# Mutating a nanobody against a Sphingomonas DUF6916 protein

The target was a DUF6916 domain-containing protein from an unclassified Sphingomonas.

Target sequence: MTVKFELTTFAPHVGTVFEATAHGYDEVLTLVEARPSRRAIEGADGQPFSLLLQGRRTDLYFNSGLVTLHHAVLGTMELAISPLGPRPDGTFEYQIVFN

Starting nanobody: QVQLQESGGGLVQPGGSLRLSCAASGSSLNFRTEGWYRQAPGKQREQVATINKDGVPFYADSVKGRFTISRDNAKNTVYLQMNSLKPEDTAVYYCNALHRETPYITLPSWGQGTQVTVSS

Co-folded model of the target and the binder:
Amino acid sequence: MTVKFELTTFAPHVGTVFEATAHGYDEVLTLVEARPSRRAIEGADGQPFSLLLQGRRTDLYFNSGLVTLHHAVLGTMELAISPLGPRPDGTFEYQIVFN
Amino acid sequence: QVQLQESGGGLVQPGGSLRLSCAASGSSLNFRTEGWYRQAPGKQREQVATINKDGVPFYADSVKGRFTISRDNAKNTVYLQMNSLKPEDTAVYYCNALHRETPYITLPSWGQGTQVTVSS
């Protein structure tokens, strides 16, 4: 049995927050964007997509890896995030990719 | 602890050049990303240029073609060469480095800042 996430799972929740935890650290990630990926190749199954998330902390950021995310509507999930780097205000952007 | 020290700021006429230096000292100087940010009075801090561990630079649109970031690993120093300076480049310039604290967490370090003033 597999959990299937689709772009439509997340798109209604743009602008809402996920509470992220990993290894004793925490962050609040705002879902800024959910978009289809342009990596579709001939014969590819389904629509790959990505999420762009913005943290609130300026004093640390998560490295690439699994984090536990809690969302008020979507519940709890464990997803791999990748840091994209600091924004001008010192908060950090992250990406989650679904293939 | 990582310490970052900026130098090279000052007064310059429009069209002039300056080179900023950011010397790093301390333990664990294998940074993931280093860069320069600036803040003019009454404005938010903005990214100017960054360089990653592979030497790939990124520049804000407002400085592309005029500023060049580089790194000297032997000296643990990052440079910002600023050419064709304009009055709107006037700001305090801050050095930043992102260093891996644990396998799970990266921390930023900031310098104290160096003033750049471009005026006639």
């Amino acid at each position: 049995m597999t959990v299937k996430f689709e772009l439509t799972t997340f798109a209604p929740h743009v602008g809402t927050v996920f509470e992220a935890t990993a290894h004793g650290y925490d962050e609040v990630l705002t879902l800024v964007e959910a978009r289809p990926s342009r990596r579709a190749i001939e014969g590819a199954d389904g629509q790959p997509f990505s999420l762009l998330l913005q943290g609130r902390r300026t004093d640390l950021y998560f490295n690439s890896g699994l984090v536990t995310l809690h969302h008020a509507v979507l519940g709890t999930m464990e997803l791999a995030i990748s840091p994209l780097g600091p924004r001008p205000d010192g908060t950090f952007e992250y990406q989650i990719v679904f293939n | 602890q990582v310490q970052l020290q900026e130098s090279g700021g000052g007064l310059v006429q429009p069209g002039g050049s300056l080179r900023l230096s950011c010397a790093a000292s301390g333990s664990s100087l294998n940074f993931r990303t280093e860069g320069w940010y600036r803040q003019a009075p009454g404005k938010q801090r903005e990214q100017v240029a960054t360089i990653n561990k592979d030497g790939v630079p990124f520049y804000a649109d407002s400085v592309k073609g005029r500023f060049t970031i580089s790194r000297d690993n032997a000296k643990n120093t990052v440079y910002l060469q600023m050419n064709s300076l304009k009055p709107e480049d006037t700001a305090v310039y801050y050095c930043n480095a992102l260093h891996r604290e644990t396998p799970y967490i990266t921390l930023p370090s900031w310098g104290q800042g160096t003033q750049v003033t471009v005026s006639s």

All structures and binding effects here were computed rather than measured.

## Mutant 1: P108→N

Binder P108, numbered sequentially along the chain, sat in CDR3. It had no contacts to describe, because the starting nanobody could not be placed reliably on the target. P108→N made predicted binding far stronger, and this mutant became the running best.

N108 hydrogen-bonded to the backbone of target T58, made a backbone-to-backbone hydrogen bond with D59, and rested against D59 and F92. Proline has no amide hydrogen and restricts backbone shape, so removing it probably let CDR3 pair with this stretch of the target.

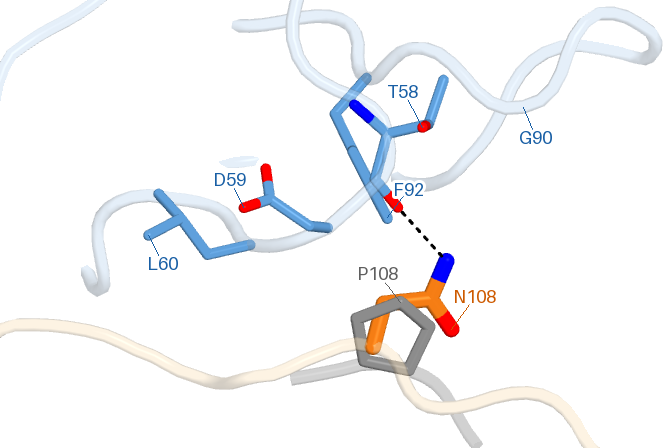
P108→N, with the old side chain in gray, the new one in orange, and target T58, D59, L60, G90 and F92 in blue. These views use one predicted model apiece and draw its polar contacts as dashes; the text follows the consensus of the predictions, so the two can differ.

## Mutant 2: T106→V

In CDR3, T106 paired its backbone with target Y61, lay against that residue, and hydrogen-bonded to target N63. Introduced into this binder, T106→V was a large setback for predicted binding and was dropped.

The mutant no longer had a dependable bound position. Valine is nearly the same shape as threonine, with a methyl in place of the hydroxyl, which suggests that the hydroxyl's bond to target N63 helped hold the loop in place.

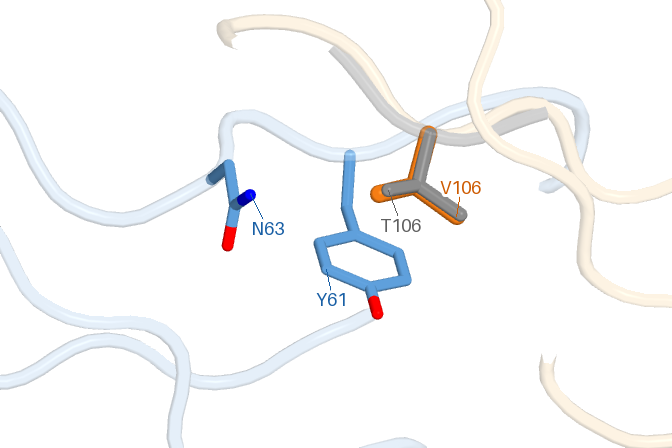
T106→V beside target Y61 and N63.

## Mutant 3: L98→I

L98, near the start of CDR3, only grazed target Y61. I'd call L98→I a loser by a wide margin for predicted binding, and leucine stayed.

I98 made no consistent contact with the target, and binder N108 came away from target F92. Isoleucine branches closer to the backbone and may have disturbed the base of the loop, though these small contact changes don't fully explain so large a drop.

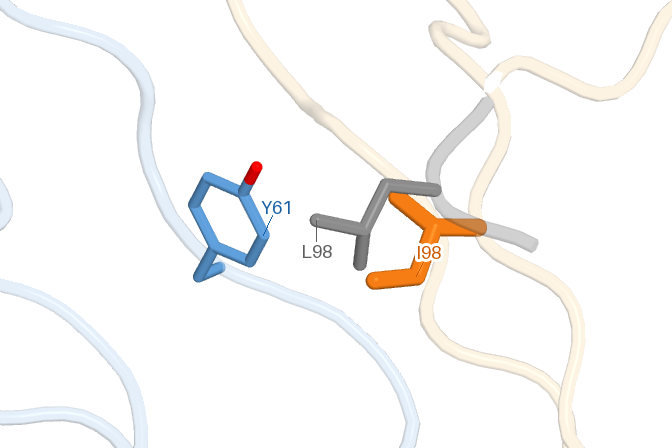
L98→I beside target Y61.

## Mutant 4: N108→V

Binder N108 hydrogen-bonded to the backbones of target T58 and D59 and touched D59 and F92. Judged against the running best, N108→V conferred essentially no change in predicted binding, so it was not kept.

V108 retained the backbone bond to target D59 and sat against T58, D59 and F92. Binder Q47 and W110 gained hydrogen bonds to the backbones of target P88 and T58, respectively, and binder I105 reached target L60. Since valine served equally well here, the earlier gain probably owed more to losing proline than to adding an amide side chain.

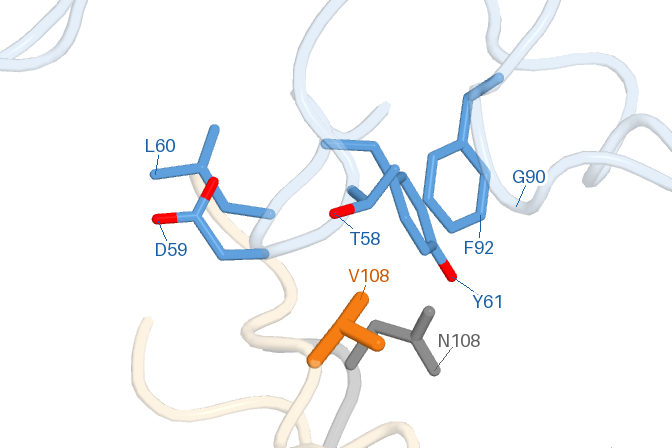
N108→V among target T58, D59, L60, Y61, G90 and F92.

## Mutant 5: P103→E

P103 in CDR3 hydrogen-bonded through its backbone to target N63. The short version for P103→E: likely no change in modelled binding, and proline stayed.

E103 made the same bond. Any residue can offer a backbone carbonyl, which may be why such different side chains were interchangeable.

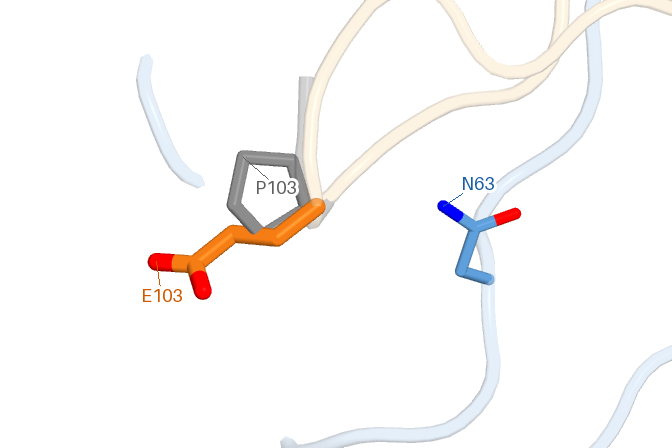
P103→E beside target N63.

## Mutant 6: R32→Y

R32 in CDR1 brushed lightly against target Y61 and N63. R32→Y made predicted binding no different to speak of and was not carried forward.

Y32 found no lasting contact with the target. The arginine's marginal contacts apparently contributed little, and the aromatic ring added nothing in their place.

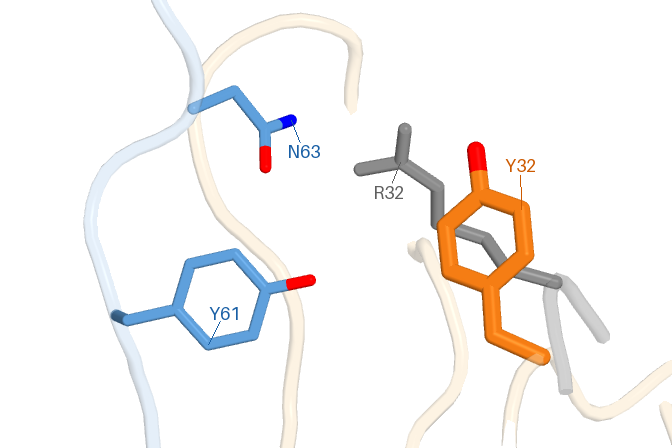
R32→Y with target Y61 and N63.

## Mutant 7: N108→L

Binder N108 still bonded to the backbones of target T58 and D59 while touching D59 and F92. Introduced into this binder, N108→L was a neutral change for predicted binding, so asparagine remained.

L108 kept the backbone bond to target D59 and nestled against D59, L60 and F92, while binder T102 and I105 lost their backbone bonds to target N63. Extra hydrophobic contact may have offset the lost bonds. All three replacements for proline paired with target D59, again pointing to the backbone.

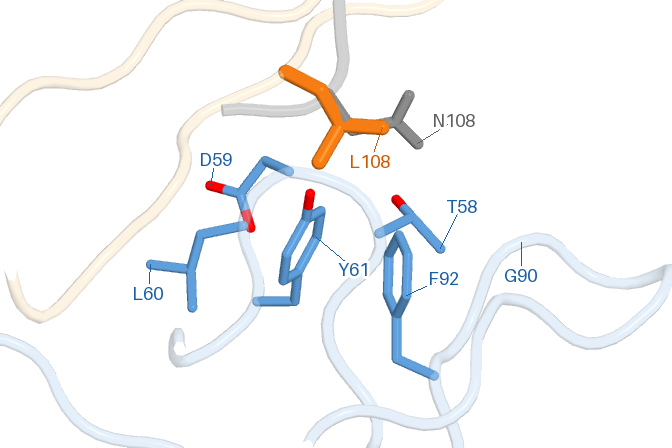
L108 from the N108→L mutation, among target T58, D59, L60, Y61, G90 and F92.

## Mutant 8: L98→W

Binder L98 had only its glancing contact with target Y61. I'd call L98→W a winner for predicted binding, and it joined P108→N in the running best.

W98 spread across target D59, L60, Y61 and F92, and binder L107 gained contact with target Y25. In exchange, binder I105 lost its backbone bond to target N63, and binder N108 let go of target T58 and F92. The broad indole ring probably covered a largely hydrophobic patch that neither leucine nor isoleucine could span, outweighing those losses.

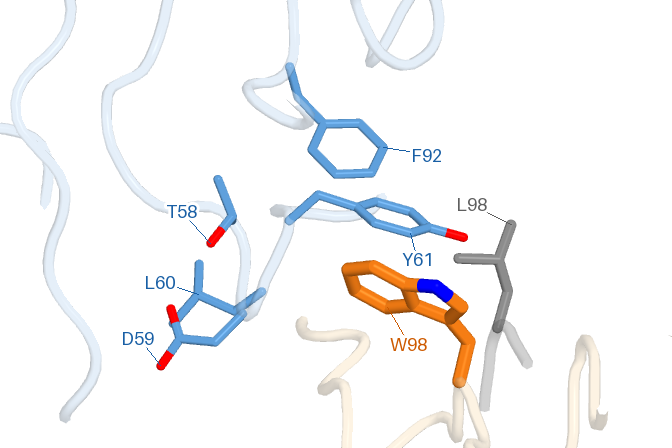
L98→W with target T58, D59, L60, Y61 and F92.

## Mutant 9: L107→F

L107 in CDR3 leaned on target Y25 and L60, both strand residues. Judged against the running best, L107→F conferred no real change in computed binding, and leucine was retained.

F107 touched the same residues, and binder I105 picked up contact with target L60. Leucine seemingly supplied enough hydrophobic surface already, leaving little for a ring to add.

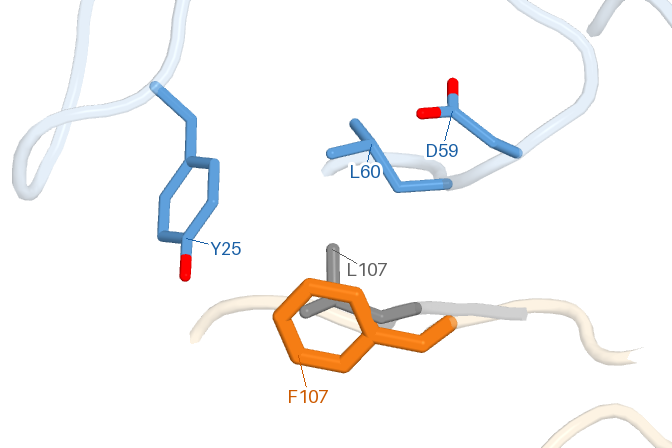
L107→F beside target Y25, D59 and L60.

## Mutant 10: Y104→M

Y104 in CDR3 lay against target H23 and paired its backbone with target N63. The short version for Y104→M: likely better binding, as modelled. It was added to P108→N and L98→W in the running best.

M104 kept the backbone bond and contacted target A22, H23, F62, N63 and G65. Nearby, binder E101 settled against target Y25, and binder T102 both touched and hydrogen-bonded to target H23. My reading is that flexible methionine fitted between these target segments better than a rigid ring, letting the neighboring loop residues draw closer.

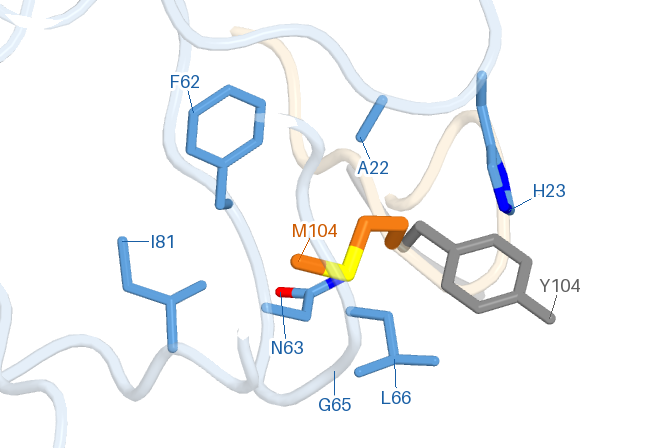
Y104→M among target A22, H23, F62, N63, G65, L66 and I81.

## Mutant 11: N108→V

With W98 and M104 in place, binder N108 touched only target D59, with which it still shared a backbone bond. This time N108→V made predicted binding weaker, and it was discarded.

V108 kept those contacts and added target F92, while binder R45 touched and backbone-paired with target D89. However, binder W98 traded target D59 and L60 for P86, and binder T102 lost its hydrogen bond to target H23. Valine may have competed with tryptophan for room near target F92, which would explain why it was harmless when binder position 98 held leucine.

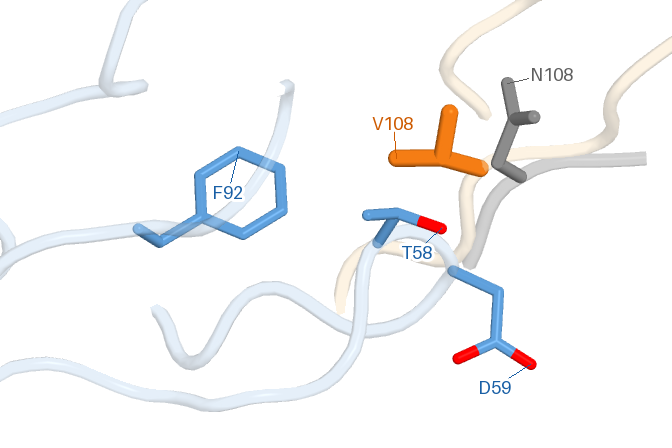
N108→V beside target T58, D59 and F92.

## Mutant 12: P103→E

Binder P103 now rested on target H23 as well as bonding through its backbone to target N63. Introduced into this binder, P103→E was again neutral for predicted binding and was not adopted.

E103 preserved the hydrogen bond but gave up the contact with target H23. That contact was probably worth little, with the backbone doing the useful work in both settings.

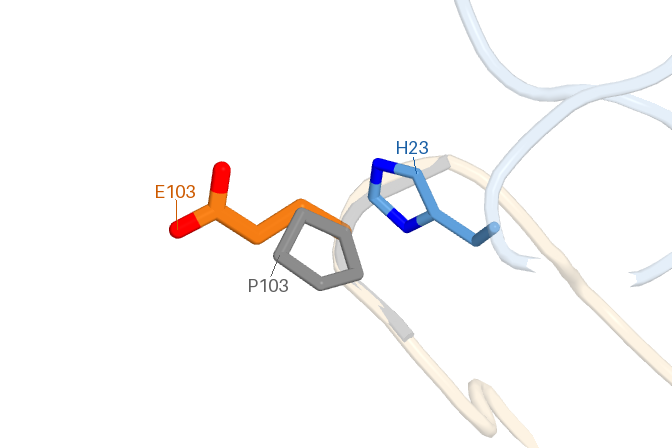
P103→E beside target H23.

## Mutant 13: K53→S

K53 in CDR2 had no persistent contact with the target. I'd call K53→S neutral for predicted binding, and the running best was unchanged.

S53 did not engage the target either. The position was presumably too far from the interface for its length or charge to matter.

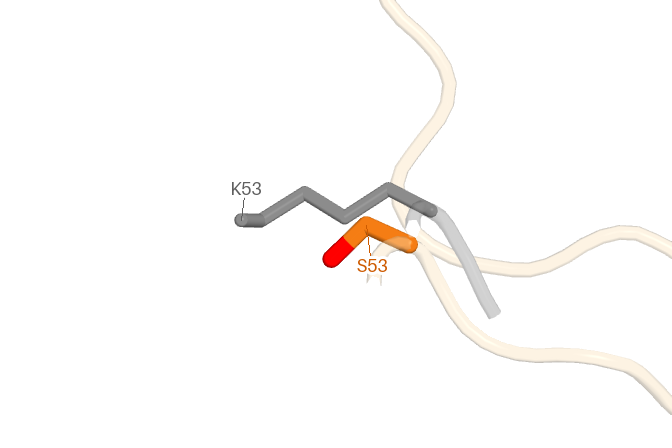
K53→S, with no target residue near enough to be drawn.

## Mutant 14: I105→F

I105 in CDR3 sat against a hydrophobic cluster of target Y25, L60 and F62. Judged against the running best, I105→F conferred diminished predicted binding, so isoleucine stayed.

F105 kept those partners, reached target A22 and made a backbone bond to target N63. Its binder neighbors lost out: T102 no longer hydrogen-bonded to target H23, P103 left that same histidine, and M104 stopped resting against target N63. The larger ring probably shifted the loop, gaining contacts for itself at the expense of the overall fit.

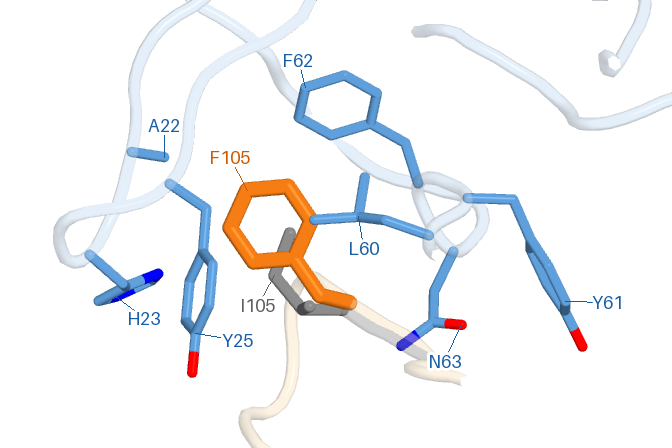
I105→F among target A22, H23, Y25, L60, Y61, F62 and N63.

## Mutant 15: L107→T

Binder L107 bridged target Y25 and L60. The short version for L107→T: likely worse binding, as computed, and leucine was kept.

T107 reached only target L60, and binder I105 lost its own contact with that residue. Given that phenylalanine had been tolerated earlier, threonine was probably too short and polar to cover this patch.

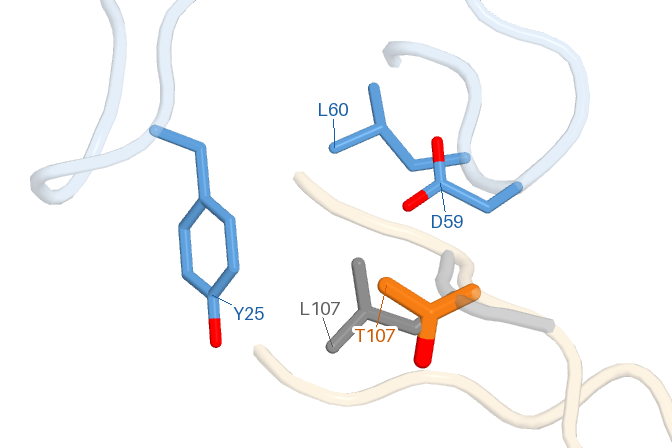
L107→T beside target Y25, D59 and L60.

## Mutant 16: T106→W

Binder T106 still paired with and lay against target Y61 while hydrogen-bonding to target N63. T106→W made predicted binding weaker and was not kept.

W106 maintained the backbone pairing and touched both target residues, and binder R32 gained a hydrogen bond to target Y61. The hydrogen bond to target N63, however, was gone. Valine and tryptophan differ greatly in size but both lack threonine's hydroxyl, making its loss the simplest explanation for both setbacks.

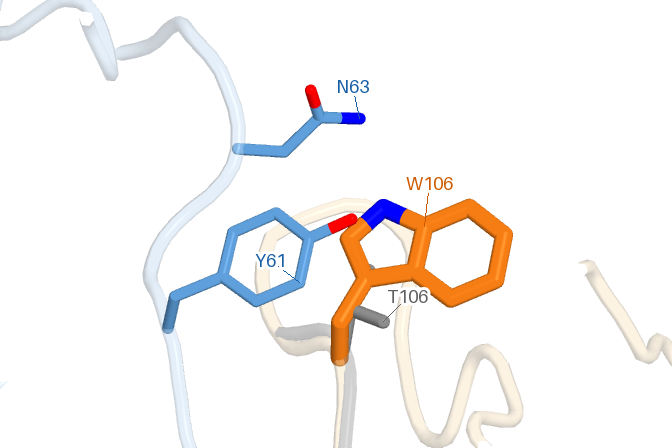
T106→W beside target Y61 and N63.

## The overall best: L98→W, Y104→M and P108→N

Mutant 10 was the best design overall. Its predicted binding was far better than the starting nanobody's, with a confidently modelled interface formed by CDR3.

Final sequence: QVQLQESGGGLVQPGGSLRLSCAASGSSLNFRTEGWYRQAPGKQREQVATINKDGVPFYADSVKGRFTISRDNAKNTVYLQMNSLKPEDTAVYYCNAWHRETPMITLNSWGQGTQVTVSS

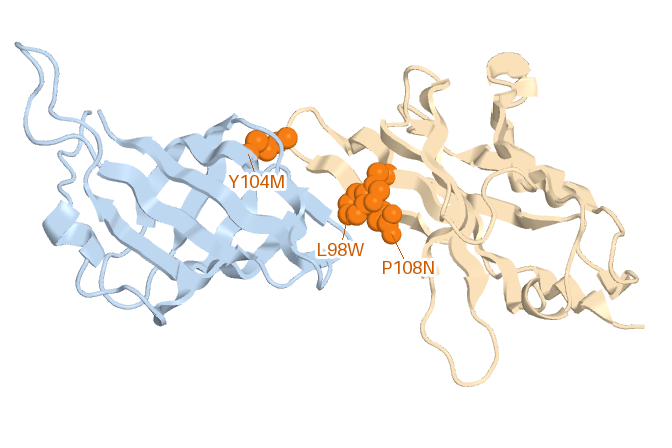
The whole final complex, with the target in pale blue, the binder in pale orange, and the side chains that differ from the start as orange spheres.

## What this target wants from a binder

The predictions favored a CDR3 running alongside the target's L60–F62 strand, with binder positions 104, 106 and 108 pairing backbones with target N63, Y61 and D59, respectively. Threonine was preferred at 106, probably for its additional bond to target N63. At 108, proline was the residue to avoid, and asparagine did better than valine once W98 and M104 were present.

Around that pairing, they favored hydrophobic side chains sized to each site. That meant broad tryptophan at binder 98 over target L60, Y61 and F92, and flexible methionine at binder 104 near target A22, H23 and F62. Against target Y25 and L60, it meant isoleucine at binder 105 and leucine or phenylalanine at 107. Binder positions 32, 53 and 103 were indifferent to the replacements tried.

The predictions argued against isoleucine at binder 98, phenylalanine at 105, losing the hydroxyl at 106, and a short polar residue at 107. They also favored keeping the whole loop seated, including binder T102 against target H23, over collecting extra contacts at any one position.